User: The target is a bacterial DUF4435 domain-containing protein.

Target sequence: MKYHIEDLRDQLHNHNWIVLKESEGNDLDISEYWTIRHRYQPNKTCTLVFEGMDDLEVLPIEKSYACFLSEEPTISLYFSKSIKLWKRDLNTFILNLNSFIIY

Starting antibody Fv, numbered sequentially along each chain: VH: QVELVQSGAEVKKPGESLKISCKGSGYTFTKNPIGWVRQAPGKGLEWMGIISPGKGKARYSPSFQGQVTISADKSISTAYLQWSSLKASDTAMYYCARISDEVGPLTFAYWGQGTLVTVSS VL: DIALTQPASVSGSPGQSITISCTGTSSDVRKINYVSWYQQHPGKAPKLMIYEDEERPSGVSNRFSGSKSGNTASLTISGLQAEDEADYYCSSPGLFFSSLVFGGGTKLTVL

Reply: All structures and outcomes here are computed predictions, with no binding measurements behind them.

User: What happens in the first trial, light F to H at position 96?

Reply: Light F96 has no consistent target contact. The replacement is predicted to be tolerated, and the starting design is kept. Histidine only grazes target E51 and F68, probably too lightly to matter.

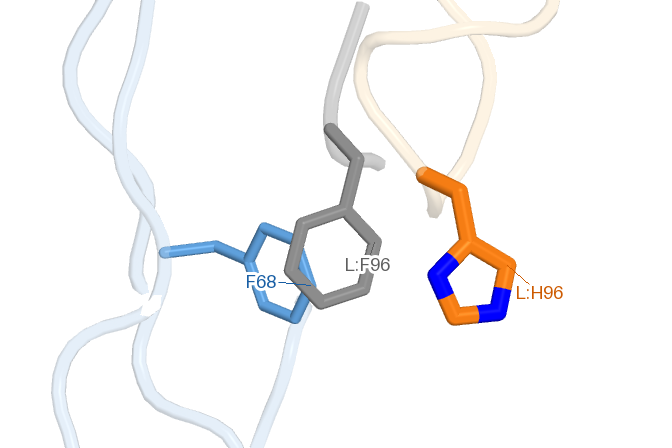
Light F to H at position 96 near target F68, with the old binder overlaid on the new pose, the old side chain gray, the new orange and the target blue. Dashes in these pictures mark polar contacts in a single prediction; the text goes by what most predictions agree on, which may be fewer bonds.

User: And heavy P to T at position 105?

Reply: This CDR-H3 proline rests against target Y65. The variant is level by the score and is not kept. Threonine lies against target Y78 instead, apparently trading one aromatic neighbor for another.

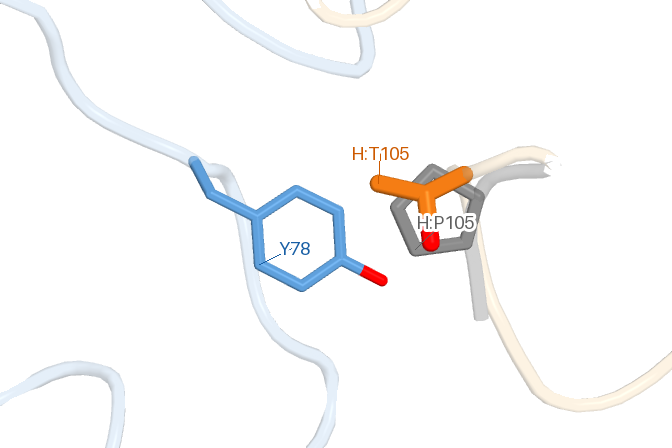
Heavy P to T at position 105 near target Y78, with the old binder overlaid on the new pose.

User: What about light F to L at position 97?

Reply: In CDR-L3, F97 sits among target E51, Y65, A66 and Y78. Leucine is predicted to be tolerated, without being adopted. It retains A66 and Y78 and hydrogen bonds to E51 through its backbone, suggesting that another hydrophobic side chain can serve here.

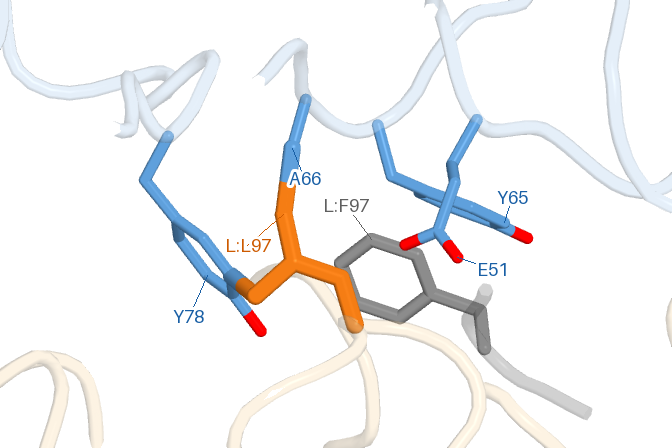
Light F to L at position 97, with target E51, Y65, A66 and Y78.

User: How does heavy P to M at position 105 fare?

Reply: The proline again starts against target Y65. Methionine is superior by the score, giving a new best design so far. It touches target M53 and Y65, and its backbone hydrogen bonds to Y78. Light N33 also gains a hydrogen bond to target D89, and light Y34 meets target L85. A long, flexible side chain may fit this hydrophobic patch better than proline or threonine.

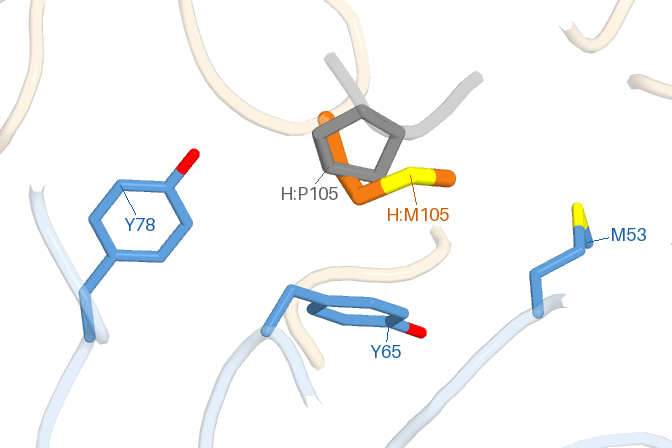
Heavy P to M at position 105, with target M53, Y65 and Y78.

User: Next come heavy K to Y at position 55, light R to T at position 30 and light E to W at position 54. What follows?

Reply: Heavy K55 contacts target L56 and hydrogen bonds to its backbone, light R30 skims target T74 and S76, and light E54 forms a salt bridge with target K84. The combination is predicted to be severely damaging and is dropped. No reliable pose emerges. Losing the polar links may contribute, but no replacement can be singled out.

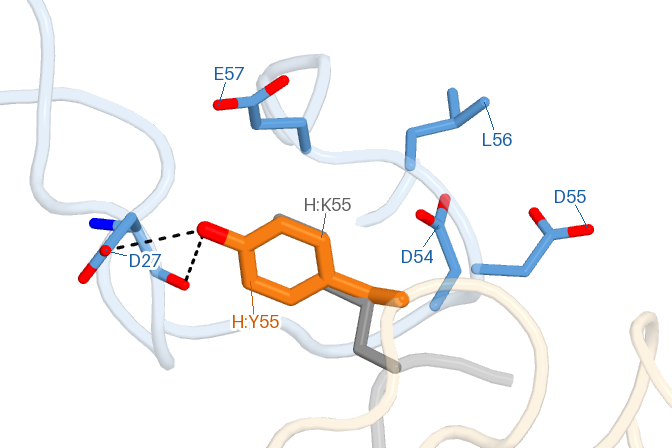
Heavy K to Y at position 55, with target D27, D54, D55, L56 and E57.

User: What of heavy P to L at position 33, light R to H at position 30 and light F to K at position 96?

Reply: Heavy P33 lies against target M53, light R30 brushes target T74 and S76, and light F96 now meets target F68. This set is far inferior by the score and is discarded. The antibody's placement is uncertain, so contacts cannot explain why.

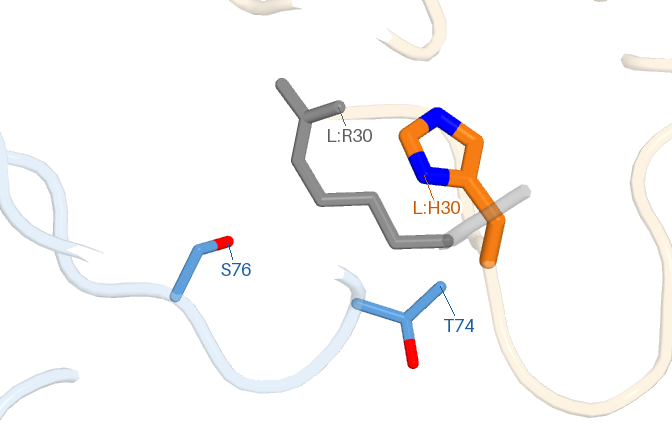
Light R to H at position 30 near target T74 and S76, with the variant overlaid on the earlier pose.

User: And heavy K to F at position 57 with heavy G to S at position 104?

Reply: K57 in CDR-H2 forms a salt bridge with target D27 and touches L28, while G104 in CDR-H3 hardly reaches target Y78. The pair is predicted to be advantageous and is carried forward. Heavy F57 covers target L28 and D29. Heavy S104 meets target Y65 and makes a backbone hydrogen bond to Y78, while heavy M105 loses its own. Added packing at either site could account for the gain.

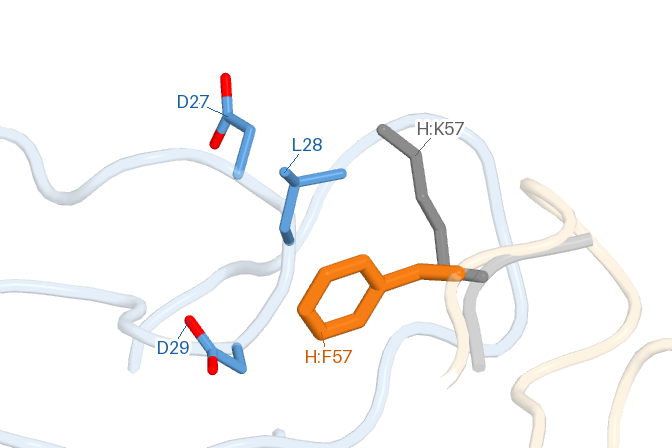
Heavy K to F at position 57, with target D27, L28 and D29.

User: How about heavy K to H at position 31, heavy V to Q at position 103 and light Y to R at position 34?

Reply: Heavy K31 grazes target D55, and heavy V103 grazes target Y78 and K81. Light Y34, in CDR-L1, nestles against target Y78, L85 and D89, hydrogen bonding to the last. The trial is predicted to be highly damaging, and nothing is kept. There is no dependable pose, though losing the well-seated tyrosine is a plausible cause.

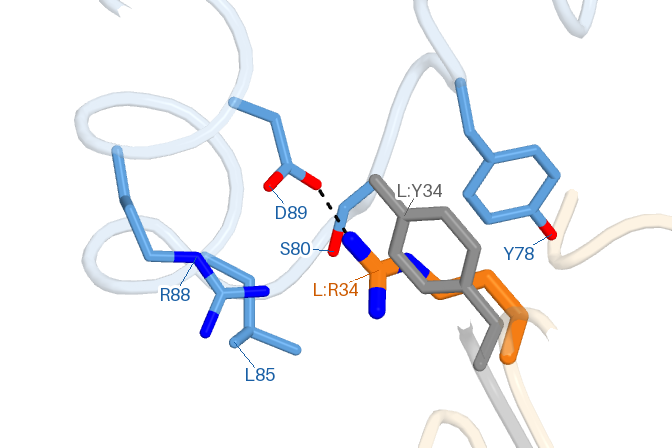
Light Y to R at position 34, with target Y78, S80, L85, R88 and D89.

User: What comes of heavy F to P at position 57, heavy I to W at position 99 and light Y to N at position 34?

Reply: Heavy F57 covers target L28 and D29, heavy I99 just reaches target M53, and light Y34 engages target Y78, L85 and D89. By the score, the variant is far inferior and is set aside. Its pose is unresolved. Removing both aromatic rings could be responsible, as could the tryptophan's bulk.

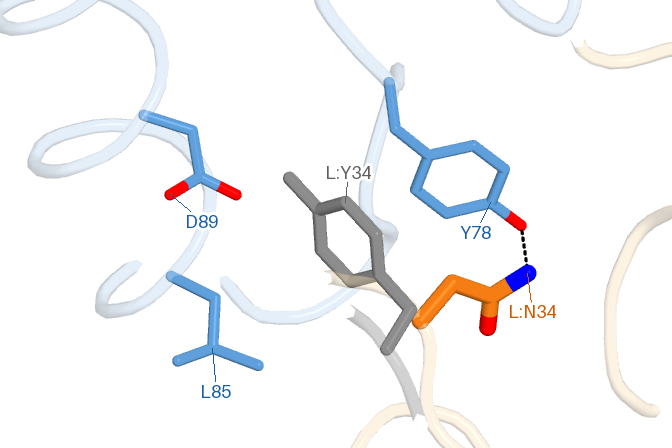
Light Y to N at position 34, with target Y78, L85 and D89.

User: And heavy E to Q at position 102?

Reply: E102 in CDR-H3 makes only glancing contact with target K81. Glutamine is predicted to be tolerated, leaving the best design so far unchanged. Its contact is equally faint, so the charge seems to contribute little.

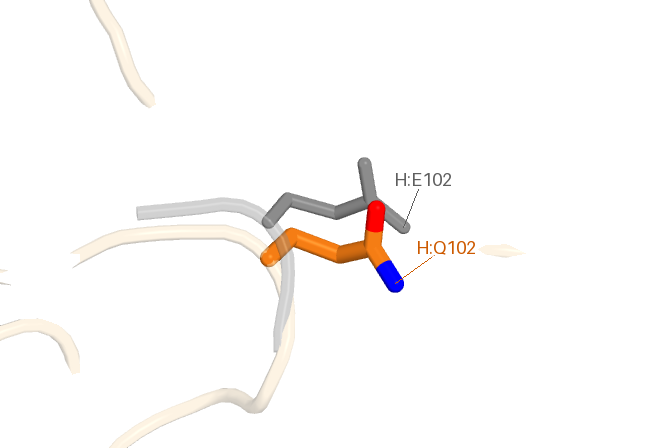
Heavy E to Q at position 102, with no target residue close enough to draw.

User: What does light F to G at position 96 do?

Reply: Light F96 at this stage leans on target F68 and P73. Glycine is inferior by the score and is rejected. It merely brushes target E51. Having no side chain probably costs packing and may loosen CDR-L3.

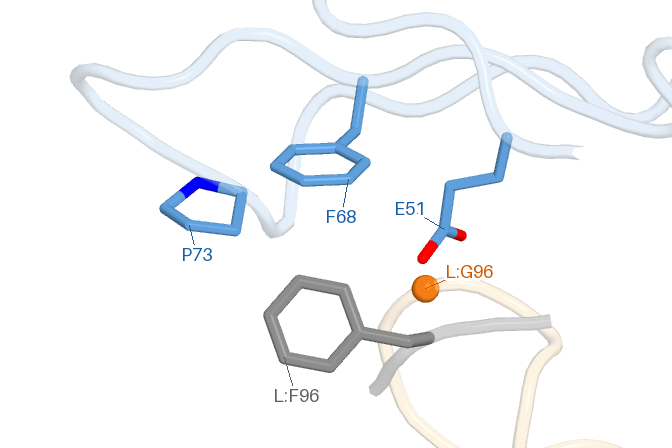
Light F to G at position 96, with target E51, F68 and P73.

User: What about light V to A at position 29 with light F to H at position 97?

Reply: Light V29 skims target T74, and light F97 presses against target Y65, A66 and Y78. The pair is predicted to be damaging and is not retained. Alanine has no lasting contact, while histidine hydrogen bonds to target E51 and keeps Y65 and Y78 but loses A66. A polar ring may suit this patch less than phenylalanine or leucine, although the alanine could also matter.

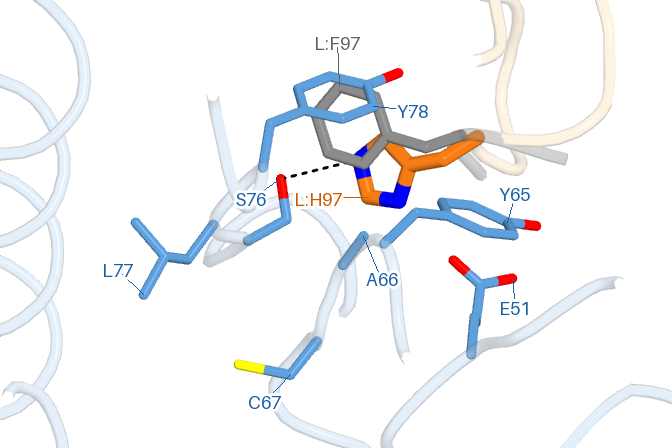
Light F to H at position 97, with target residues including E51, Y65, A66 and Y78.

User: And heavy E to D at position 102 with light F to G at position 96?

Reply: Heavy E102 grazes target K81, and light F96 rests on target F68 and P73. The result is inferior by the score, so neither stays. Aspartate still grazes K81, while glycine only skims target E51 and Y65. Glycine is the likelier cause, since it is damaging alone.

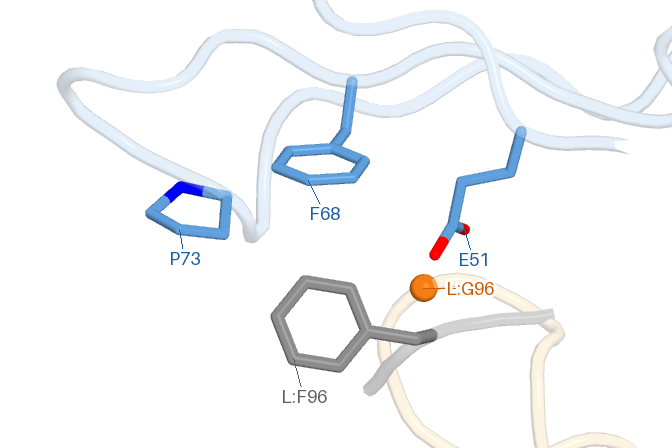
Light F to G at position 96, with target E51, F68 and P73.

User: In the heavy chain, what about F to K at position 57, I to V at position 99 and M to P at position 105?

Reply: F57 contacts target L28 and D29, I99 brushes target M53, and M105 now lies on target Y78. Together the replacements are predicted to be very damaging and are dropped. Lysine scarcely reaches L28, valine has no stable contact, and proline meets target Y65 and Y78. Heavy D101 loses its backbone hydrogen bond to target K81. Undoing two earlier replacements probably contributes, though their shares are unknown.

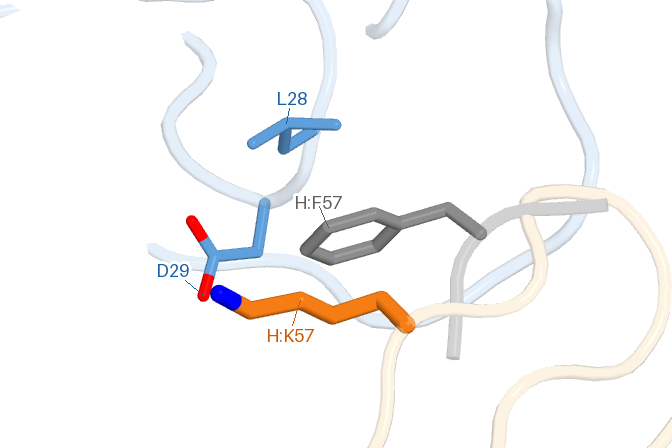
Heavy F to K at position 57, with target L28 and D29.

User: How do heavy P to W at position 33, heavy A to T at position 58 and light F to R at position 96 fare?

Reply: Heavy P33 in CDR-H1 touches target M53, heavy A58 has no regular partner, and light F96 touches target F68 and P73. Superior by the score, this becomes the best design so far. Tryptophan spans target M53 and Y65, arginine keeps F68 and forms a salt bridge with target E51, and threonine remains unengaged. Heavy K31 gains a salt bridge to target D54 as heavy R59 loses one to target D29. Broader packing and charge pairing may both help, but neither is isolated.

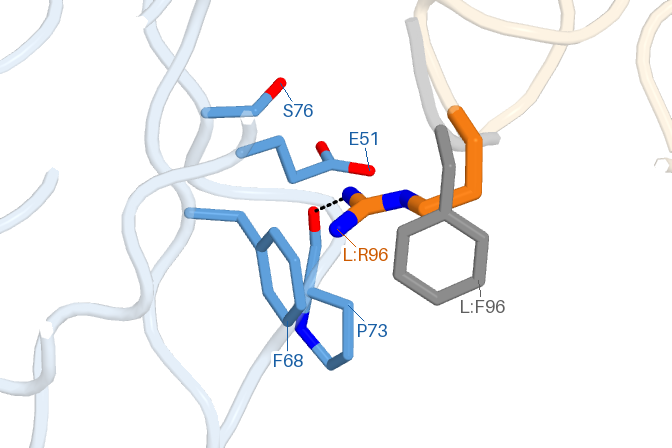
Light F to R at position 96, with target E51, F68, P73 and S76.

User: And heavy T to V at position 107?

Reply: This CDR-H3 threonine has no persistent target contact. Valine is predicted to be advantageous and is kept. It has none either, but heavy S104 picks up target Y65 and light L95 picks up target P73, while heavy M105 loses Y65 and its hydrogen bond to target Y78. The contacts offer no clear explanation, and the effect may come through loop shape.

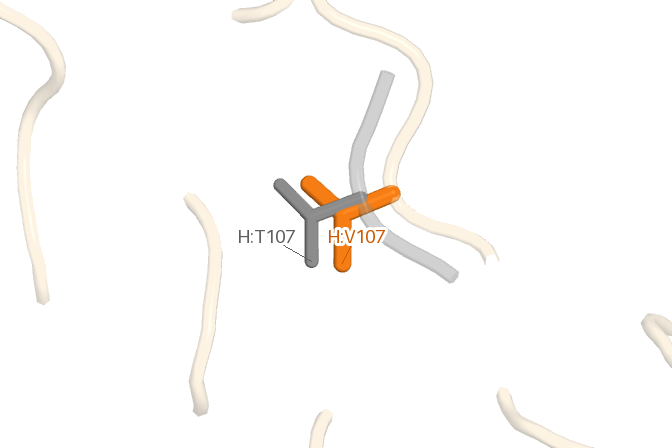
Heavy T to V at position 107, with no target residue close enough to draw.

User: What happens with heavy K to D at position 31 and heavy F to K at position 57?

Reply: Heavy K31 now forms a salt bridge with target D55, and heavy F57 covers target L28 and D29. The pair is far inferior by the score and is rejected. Aspartate puts a negative charge beside D55, while lysine keeps L28 and forms a salt bridge with D29. Light R96 loses a hydrogen bond to the backbone of target P73. Repulsion and loss of the ring are both plausible causes.

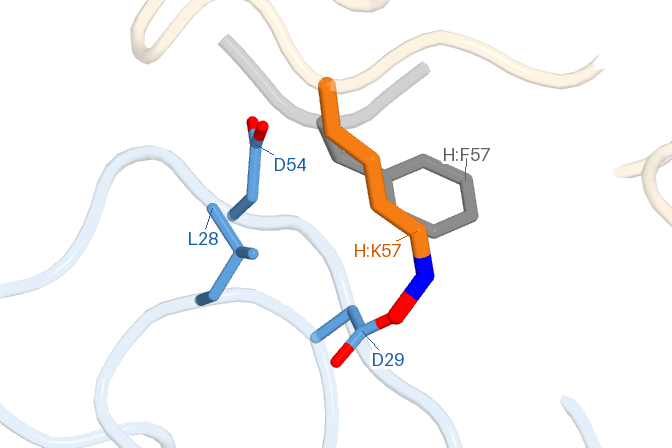
Heavy F to K at position 57, with target L28, D29 and D54.

User: Which design is best overall, and what does this target want?

Reply: The best is far superior to the start by the score, with a confidently predicted interface. It carries heavy W33, F57, T58, S104, M105 and V107, plus light R96.

Final sequence: VH: QVELVQSGAEVKKPGESLKISCKGSGYTFTKNWIGWVRQAPGKGLEWMGIISPGKGFTRYSPSFQGQVTISADKSISTAYLQWSSLKASDTAMYYCARISDEVSMLVFAYWGQGTLVTVSS VL: DIALTQPASVSGSPGQSITISCTGTSSDVRKINYVSWYQQHPGKAPKLMIYEDEERPSGVSNRFSGSKSGNTASLTISGLQAEDEADYYCSSPGLRFSSLVFGGGTKLTVL

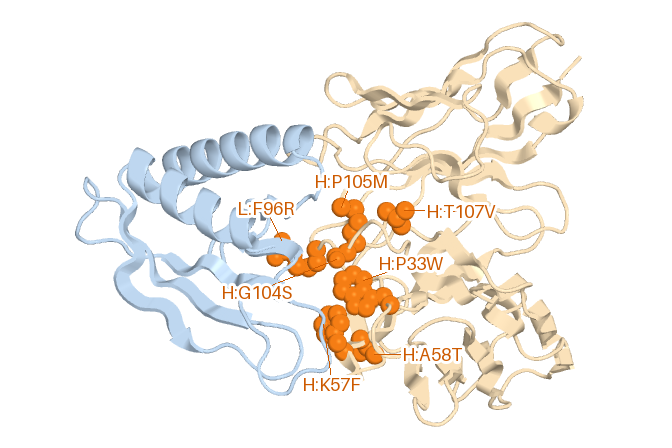
The final complex, with the target pale blue, the binder pale orange and side chains that differ from the start as orange spheres.

The predictions favor aromatic or hydrophobic side chains around target M53, Y65 and Y78, supplied by heavy W33 and M105 and light Y34 and F97, with leucine tolerated at light 97. The small heavy S104 adds a backbone hydrogen bond there, and heavy F57 covers target L28 and D29. Only heavy M105 and V107 show gains in isolation, the latter without steady target contact.

Around this core, they favor complementary polar groups: heavy K31 by target D55, heavy R59 by target E51, light E54 by target K84, and heavy K55 bonding to the backbone of target D27 and L56. Light 96 appears to need a sizable side chain near target F68, such as arginine or phenylalanine.

They disfavor glycine at light 96. On the less certain evidence of combined replacements, they also argue against an acid at heavy 31, a polar ring at light 97, and removing the aromatic rings at heavy 57 or light 34.